# Editing a minibinder against a gamma-glutamylcyclotransferase family protein

The target, a gamma-glutamylcyclotransferase family protein from an unclassified Rhizorhapis: MTDPDLLFVYGSLRRSSDHPMAATLASGADYVGTATTQGALYRIDWYPGLVRTDDPGSVVNGDLFHLHSPENLLPLLDDYEECTNRFPQPHEYRREVTMVRCNGMNLSAWAYYYNHPVTSDMTLIWHNV

The starting binder, 63 residues long: MSEEELMELALEVFHEYRRIKLEYRAKGYTMEEVIDMAAKNVVGDDEELRKKLIALLPTFKKI

Predicted complex (target, then binder):
């Protein structure tokens, strides 16, 4: 199986969030721990967006989950992130495989990446918890 | 209007905002202007209702 069963989250799906979809994720997954991925986190309106970057020192904090049944849960999460075919393209987010660092290990995980151009009115988030 | 109906409308405004924002931000509209456009598209010219719905938008995503 080439697709990971791990999901890296950095916003409203994180374990500390009280958002209902975070509870849905937590009920369908095992929490692995806090993790980092190489990238940049921007404030998009009032919510975060993960962007790929060439700066190897640019890291984003998040949570890593091991999904019990990715085939059942990922479609629900895709709909929450509005990256299914019922939403207009180009979608604001796209789910991609990325490398994460967790518990001293490098692991492949799904993550939601911002899929629109970054504009000057979007600001970097230096610390996300 | 019940709290549940209000939340359903606010979710519709959120989806409408995300649907139109790329086009209108490219035309130079601010986030606040596009949010107001999205709210008008969903519930029309009721200013007090629009303000209530806009205030609920952060509940669907947050930092």
């Amino acid at each position: 199986m080439t697709d990971p069963d791990l999901l890296f989250v950095y916003g409203s799906l994180r374990r500390s969030s009280d958002h209902p979809m975070a509870a849905t994720l937590a009920s369908g997954a095992d929490y692995v721990g806090t993790a980092t991925t190489q990238g940049a986190l921007y404030r998009i309106d009032w919510y975060p967006g993960l962007v790929r970057t060439d700066d190897p020192g640019s890291v984003v904090n998040g949570d890593l989950f091991h999904l019990h049944s990715p085939e059942n849960l990922l479609p629900l999460l895709d709909d929450y992130e509005e990256c299914t075919n019922r939403f207009p393209q180009p979608h604001e987010y796209r789910r991609e495989v990325t490398m994460v660092r967790c518990n001293g290990m490098n692991l492949s995980a799904w993550a939601y990446y911002y899929n629109h151009p970054v504009t000057s009115d979007m600001t970097l988030i230096w610390h996300n918890v | 209007m019940s709290e549940e109906e209000l939340m359903e409308l606010a979710l519709e405004v959120f989806h409408e905002y995300r649907r139109i924002k790329l086009e209108y931000r490219a035309k130079g509209y601010t986030m606040e202007e596009v949010i107001d456009m999205a709210a008008k598209n969903v519930v029309g010219d009721d200013e007090e209702l629009r303000k209530k719905l806009i205030a609920l938008l952060p509940t669907f995503k947050k930092i």

The site is largely loops, mixing aromatic residues (Trp46, Tyr47, Tyr93) with acidic ones (Asp45, Glu82, Glu92). The three-helix binder starts out meeting it mainly through helix 1. All structures and changes in binding described here come from computation, not experiment.

1. What does M31W + F60R do? It brings a predicted loss, and the start remains the working design. Binder Met31, in helix 2, lies against target Asp45 and Trp46, while Phe60 in helix 3 grazes target Tyr80. The variant cannot be placed reliably, so whether added bulk or new charge is responsible stays open.

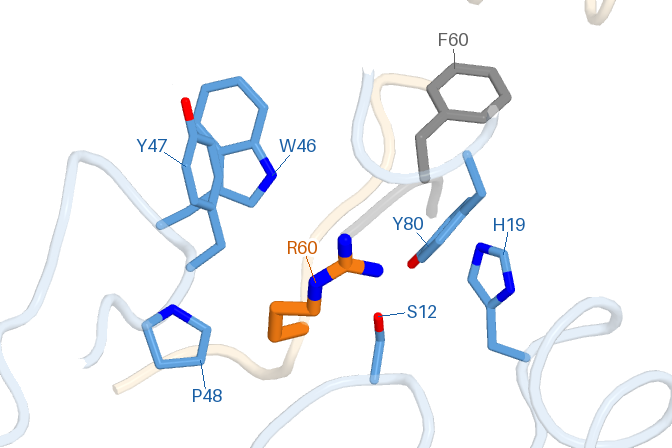
F60R overlaid on the earlier pose near target Trp46 and Tyr80, with the old side chain gray, the new one orange and target residues blue. In every panel, a dashed line is a polar contact in that particular model; the text counts only contacts that most of the models share.

2. How does Y17A + R25K fare? Computed binding goes down, and both edits are dropped. In helix 1, Tyr17 hydrogen-bonds to target Asp45 and rests against Trp46, and Arg25 pairs with the same aspartate. No dependable pose emerges. Lysine keeps the charge, so the missing ring is a plausible cause.

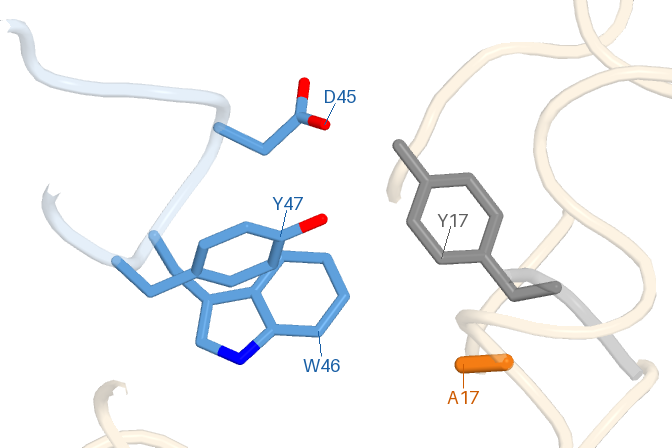
Y17A beside target Asp45, Trp46 and Tyr47.

3. What about K40N + I63A? Predicted affinity rises sharply, making this the working design. Binder position 40 has no lasting contact either way. Neither does the terminal Ile63, but Ala63 nestles against target Tyr10 and Tyr93, its backbone hydrogen-bonding to Gly11 and Glu81. Binder Lys61 and Lys62 gain contacts too, suggesting that a smaller last residue lets the whole tail settle in.

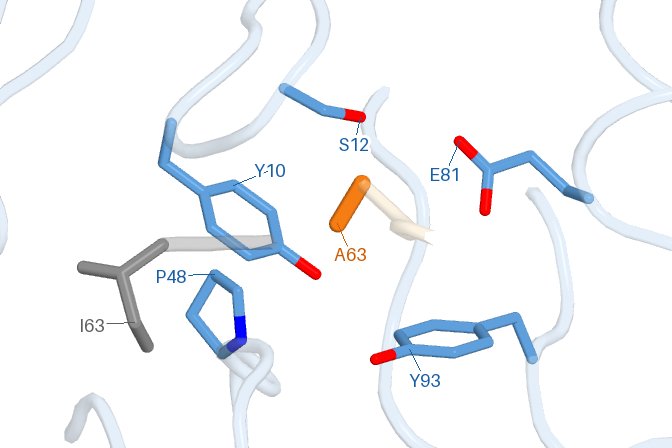
I63A near target Tyr10, Glu81 and Tyr93, with the old binder overlaid on the new pose.

4. Where does I35H + L57G + F60Y lead? To a large predicted loss, so it is set aside. All three original binder residues meet target Trp46: Ile35 lightly, Leu57 by packing and Phe60 through a backbone hydrogen bond. The new pose is uncertain, but glycine removes a hydrophobic side chain and may loosen helix 3.

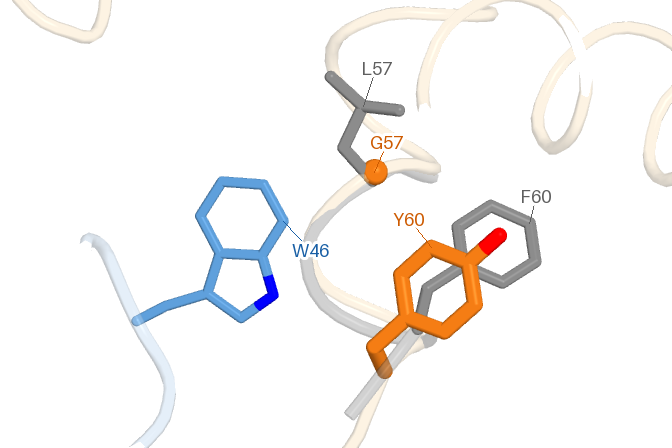
F60Y and L57G overlaid on the earlier pose at target Trp46.

5. What happens with R25M + T59V? Computed binding barely moves, and the working design stays. Binder Met25 still touches target Asp121 but gives up arginine's salt bridges to it and Asp45. Val59, like the threonine, only brushes target His19. Those salt bridges appear to add little.

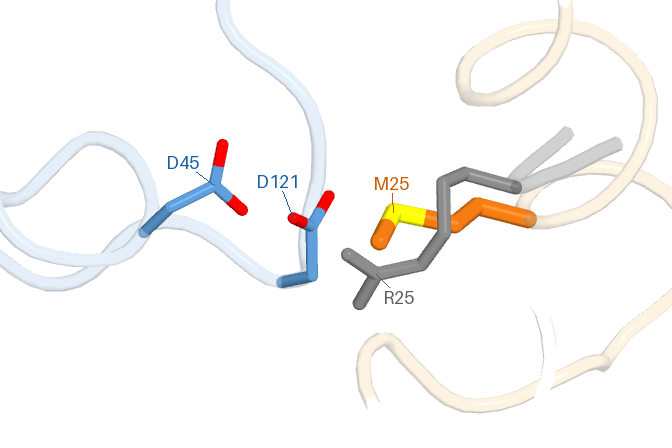
R25M beside target Asp45 and Asp121.

6. And L22F + K61A? The design is predicted to bind more tightly and is carried forward. Binder Phe22 keeps leucine's contact with target His116 but not Pro117. In the tail, Ala61 sheds lysine's packing against target Ser12 and His19 while keeping a backbone bond to Tyr80. Binder Thr59 gains a backbone bond to target His19, perhaps because there is now room, though neither edit is tested alone.

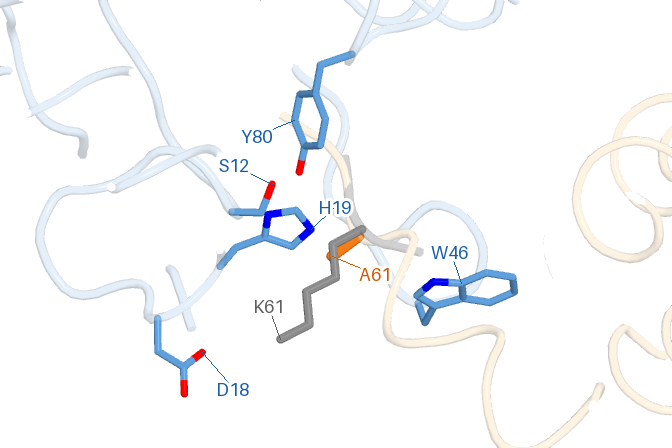
K61A near target Ser12, His19 and Tyr80.

7. How does L57M + A63M compare? Predicted affinity falls steeply, and the pair is discarded. Binder Met57 meets target Trp46 just as leucine does. Met63 reaches target Leu13, Leu77 and Tyr112 but loses alanine's packing on Tyr10 and Tyr93, while binder Thr59 and Lys62 lose backbone bonds. The longer side chain seems to unseat the tail.

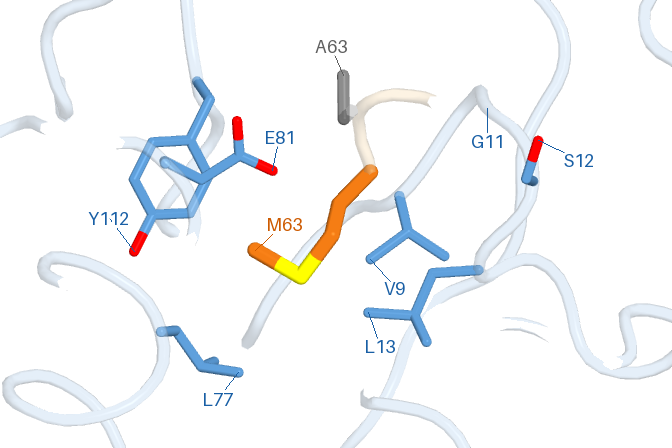
A63M among target Leu13, Leu77, Glu81 and Tyr112.

8. What comes of F22K + R50K + A55E? The set is computed to be unfavorable and is not kept. Binder Lys22 only skims target His116, where phenylalanine packs against it. Positions 50 and 55 in helix 3 make no consistent contact before or after, leaving position 22 as the likelier cause.

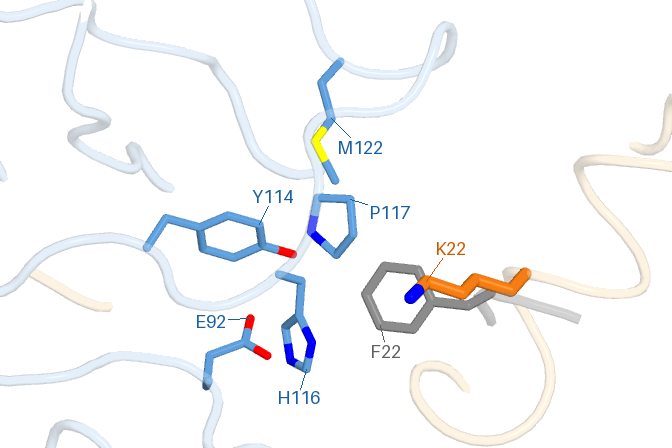
F22K near target Glu92, Tyr114 and His116.

9. What is the effect of L57M + K62R? Predicted affinity is essentially level, so nothing is adopted. Binder Met57 again holds target Trp46. Arg62 loses lysine's backbone bonds to target Ser12 but keeps the salt bridge to Glu82 and the hydrogen bond to Tyr80's backbone. With Met57 apparently tolerated, A63M looks responsible for design 7's loss.

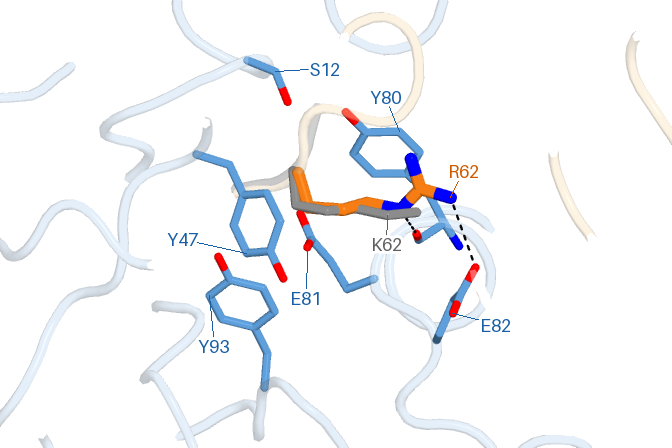
K62R near target Ser12, Tyr80, Glu82 and Tyr93.

10. How does K21D + T59G + K62E turn out? Computed binding drops a long way, and the edits are abandoned. Binder Lys21 pairs with target Asp45 and Glu92, Lys62 with Glu82, and Thr59's backbone with His19. The variant finds no trustworthy pose. Acids facing acids probably repel, and glycine may also fray helix 3.

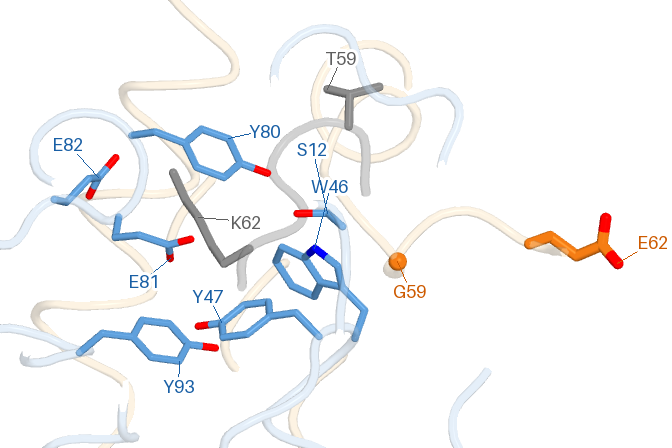
K62E and T59G overlaid on the earlier pose near target Trp46, Glu81 and Glu82.

11. What does F22Y + A63M bring? A large predicted loss, leaving the working design in place. Binder Tyr22 adds hydrogen bonds to target Glu92 and Tyr114. But Met63 trades all of alanine's contacts for packing on target Val9 and Leu13, and binder Lys62 loses its salt bridge to Glu82. Methionine again appears to displace the tail.

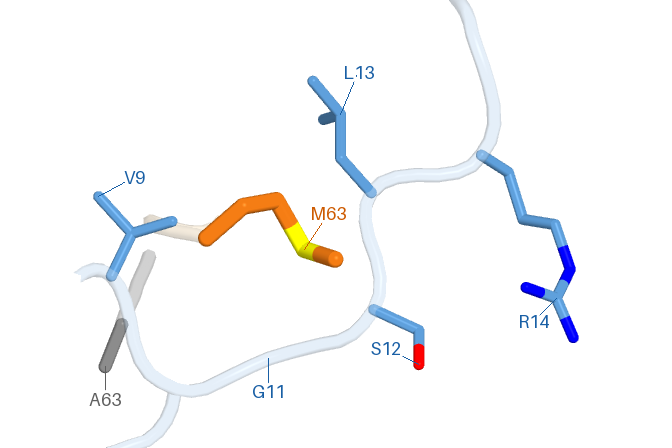
A63M near target Val9 and Leu13, with the old binder overlaid on the new pose.

12. What about Y17F + K62R? There is no appreciable predicted change, and neither edit is retained. Binder Phe17 cannot hydrogen-bond to target Asp45 but still lies against it and Trp46, while Arg62 again pairs with target Glu82. Read with design 2, this suggests that the ring at 17 matters more than its hydroxyl.

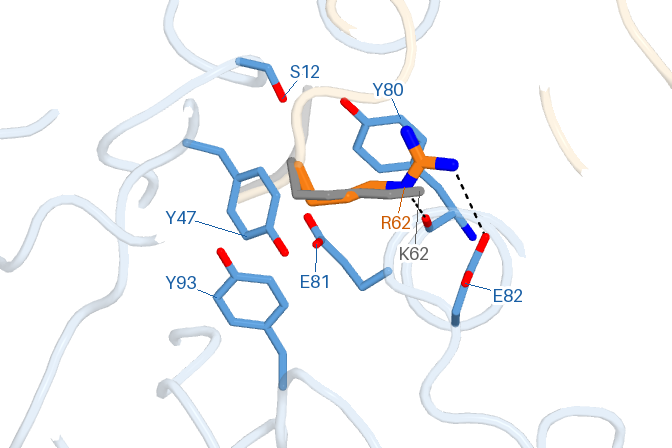
K62R beside target Tyr80, Glu81, Glu82 and Tyr93.

13. Where does F22P + T59L land? Computed binding goes up, and this becomes the working design. Binder Pro22 lets go of target His116, and Leu59 keeps the backbone bond to His19. In the tail, Ala61 gains a backbone bond to target Ser12 as Lys62 loses one. The contacts offer no clear explanation, especially as proline usually strains a helix.

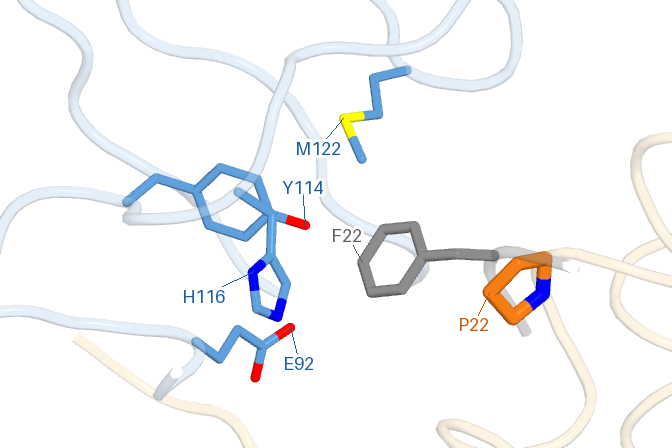
F22P near target Glu92, Tyr114 and His116.

14. What follows from M7I + R50K + A55E? A predicted gain, and all three edits are kept. None of these helix 1 and helix 3 positions steadily touches the target before or after. The only new contact is binder Ala61 against target Tyr47, so the effect is presumably indirect. R50K and A55E also appear in design 8, adding to the suspicion on F22K there.

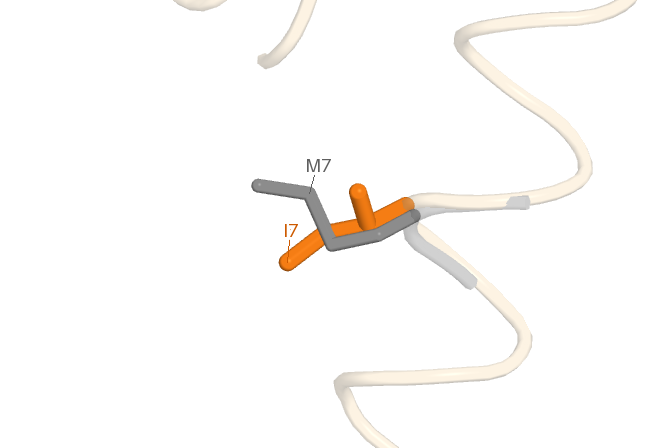
M7I, with no target residue close enough to draw.

15. How does L11M + F14D + H15I do? It is predicted to bind much more weakly and goes no further. In helix 1, Asp14 replaces a ring packed on target Trp46 and Tyr47 with a negative charge near Glu82, a likely source of repulsion. Ile15 exchanges histidine's hydrogen bond to target Glu82 for packing on Phe87 and Pro88. Binder position 11 makes only glancing contact either way.

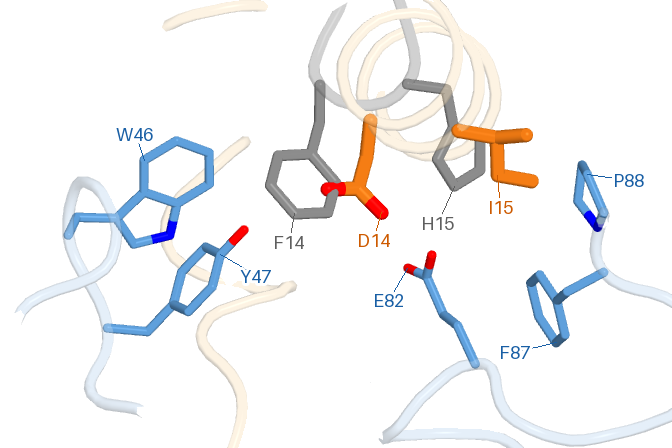
F14D and H15I near target Trp46, Tyr47, Glu82 and Phe87.

16. And R18L + A63S? The pair is computed to be strongly unfavorable, so it is left behind. Binder Leu18 only grazes target Glu82 and Glu92, both salt-bridged by the arginine. Ser63 adds hydrogen bonds to target Tyr10 and Glu81 but no longer packs on Tyr93. The lost charge is the likelier cause, though serine may share the blame.

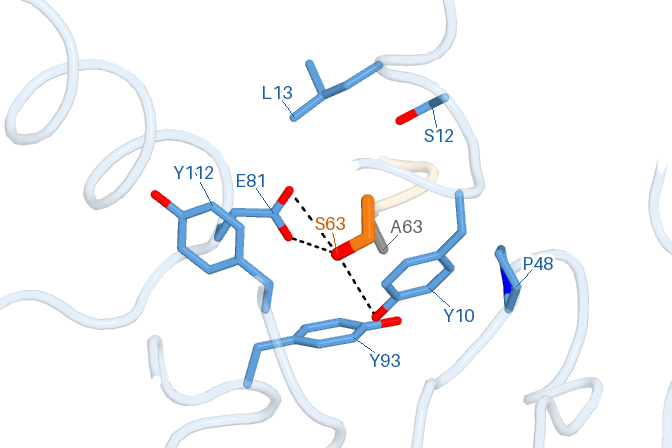
A63S among target Tyr10, Ser12, Glu81 and Tyr93.

17. What does M31K + P58I + A63F give? Predicted affinity falls heavily, and the working design stands. Binder Met31 rests on target Asp45 and Trp46, Pro58 brushes His19 and Trp46, and Ala63 sits against Tyr10 and Tyr93. No credible pose is found. Phenylalanine is probably too large for alanine's spot, but the other edits may contribute.

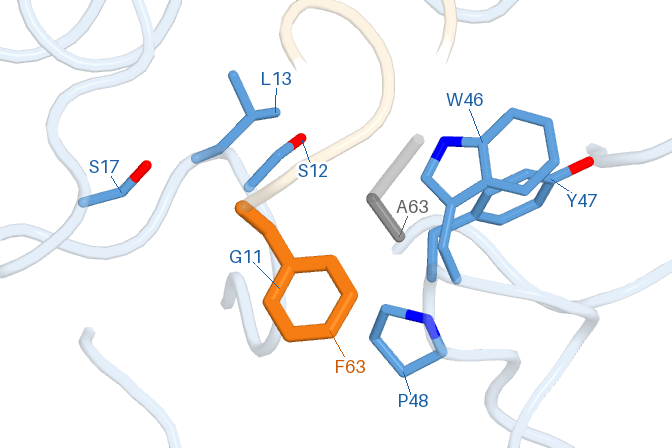
A63F overlaid on the earlier pose near target Gly11, Ser12 and Leu13.

The best overall is design 14, which has a confidently modelled interface and is predicted to bind much more tightly than the start. It carries M7I + L22P + K40N + R50K + A55E + T59L + K61A + I63A: MSEEELIELALEVFHEYRRIKPEYRAKGYTMEEVIDMAANNVVGDDEELKKKLIELLPLFAKA

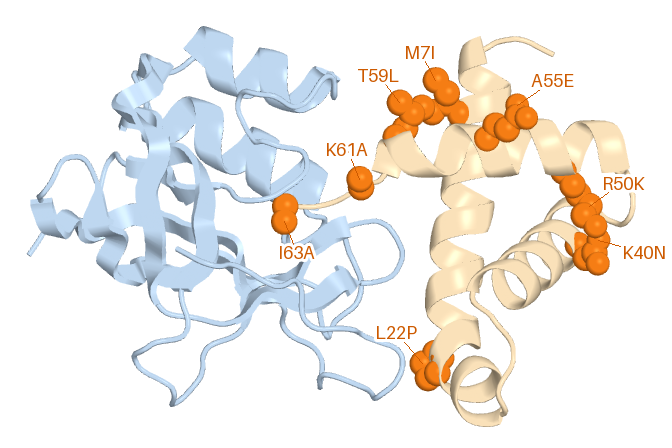
The final complex, with the target pale blue, the binder pale orange and side chains that differ from the start as orange spheres.

So what does this target want? The predictions favor a binder tail that lies close to it: a small alanine at 63 against target Tyr10 and Tyr93, alanine at 61, and backbone hydrogen bonds to target Gly11, Ser12, Tyr80 and Glu81. They favor positive charge at binder positions 18, 21 and 62, facing target Asp45, Glu82 and Glu92, with lysine or arginine serving at 62 and the charge at 25 apparently optional. Around target Trp46 and Tyr47, the favored designs keep aromatic rings at binder positions 14 and 17 and hydrophobic side chains at 31 and 57, with His15 bonding to nearby target Glu82.

Since edits always come in groups, each single-position preference is an inference. The patterns to avoid are bulk at binder position 63, acids facing the target's acids, and stripping away the side chains that cover target Trp46.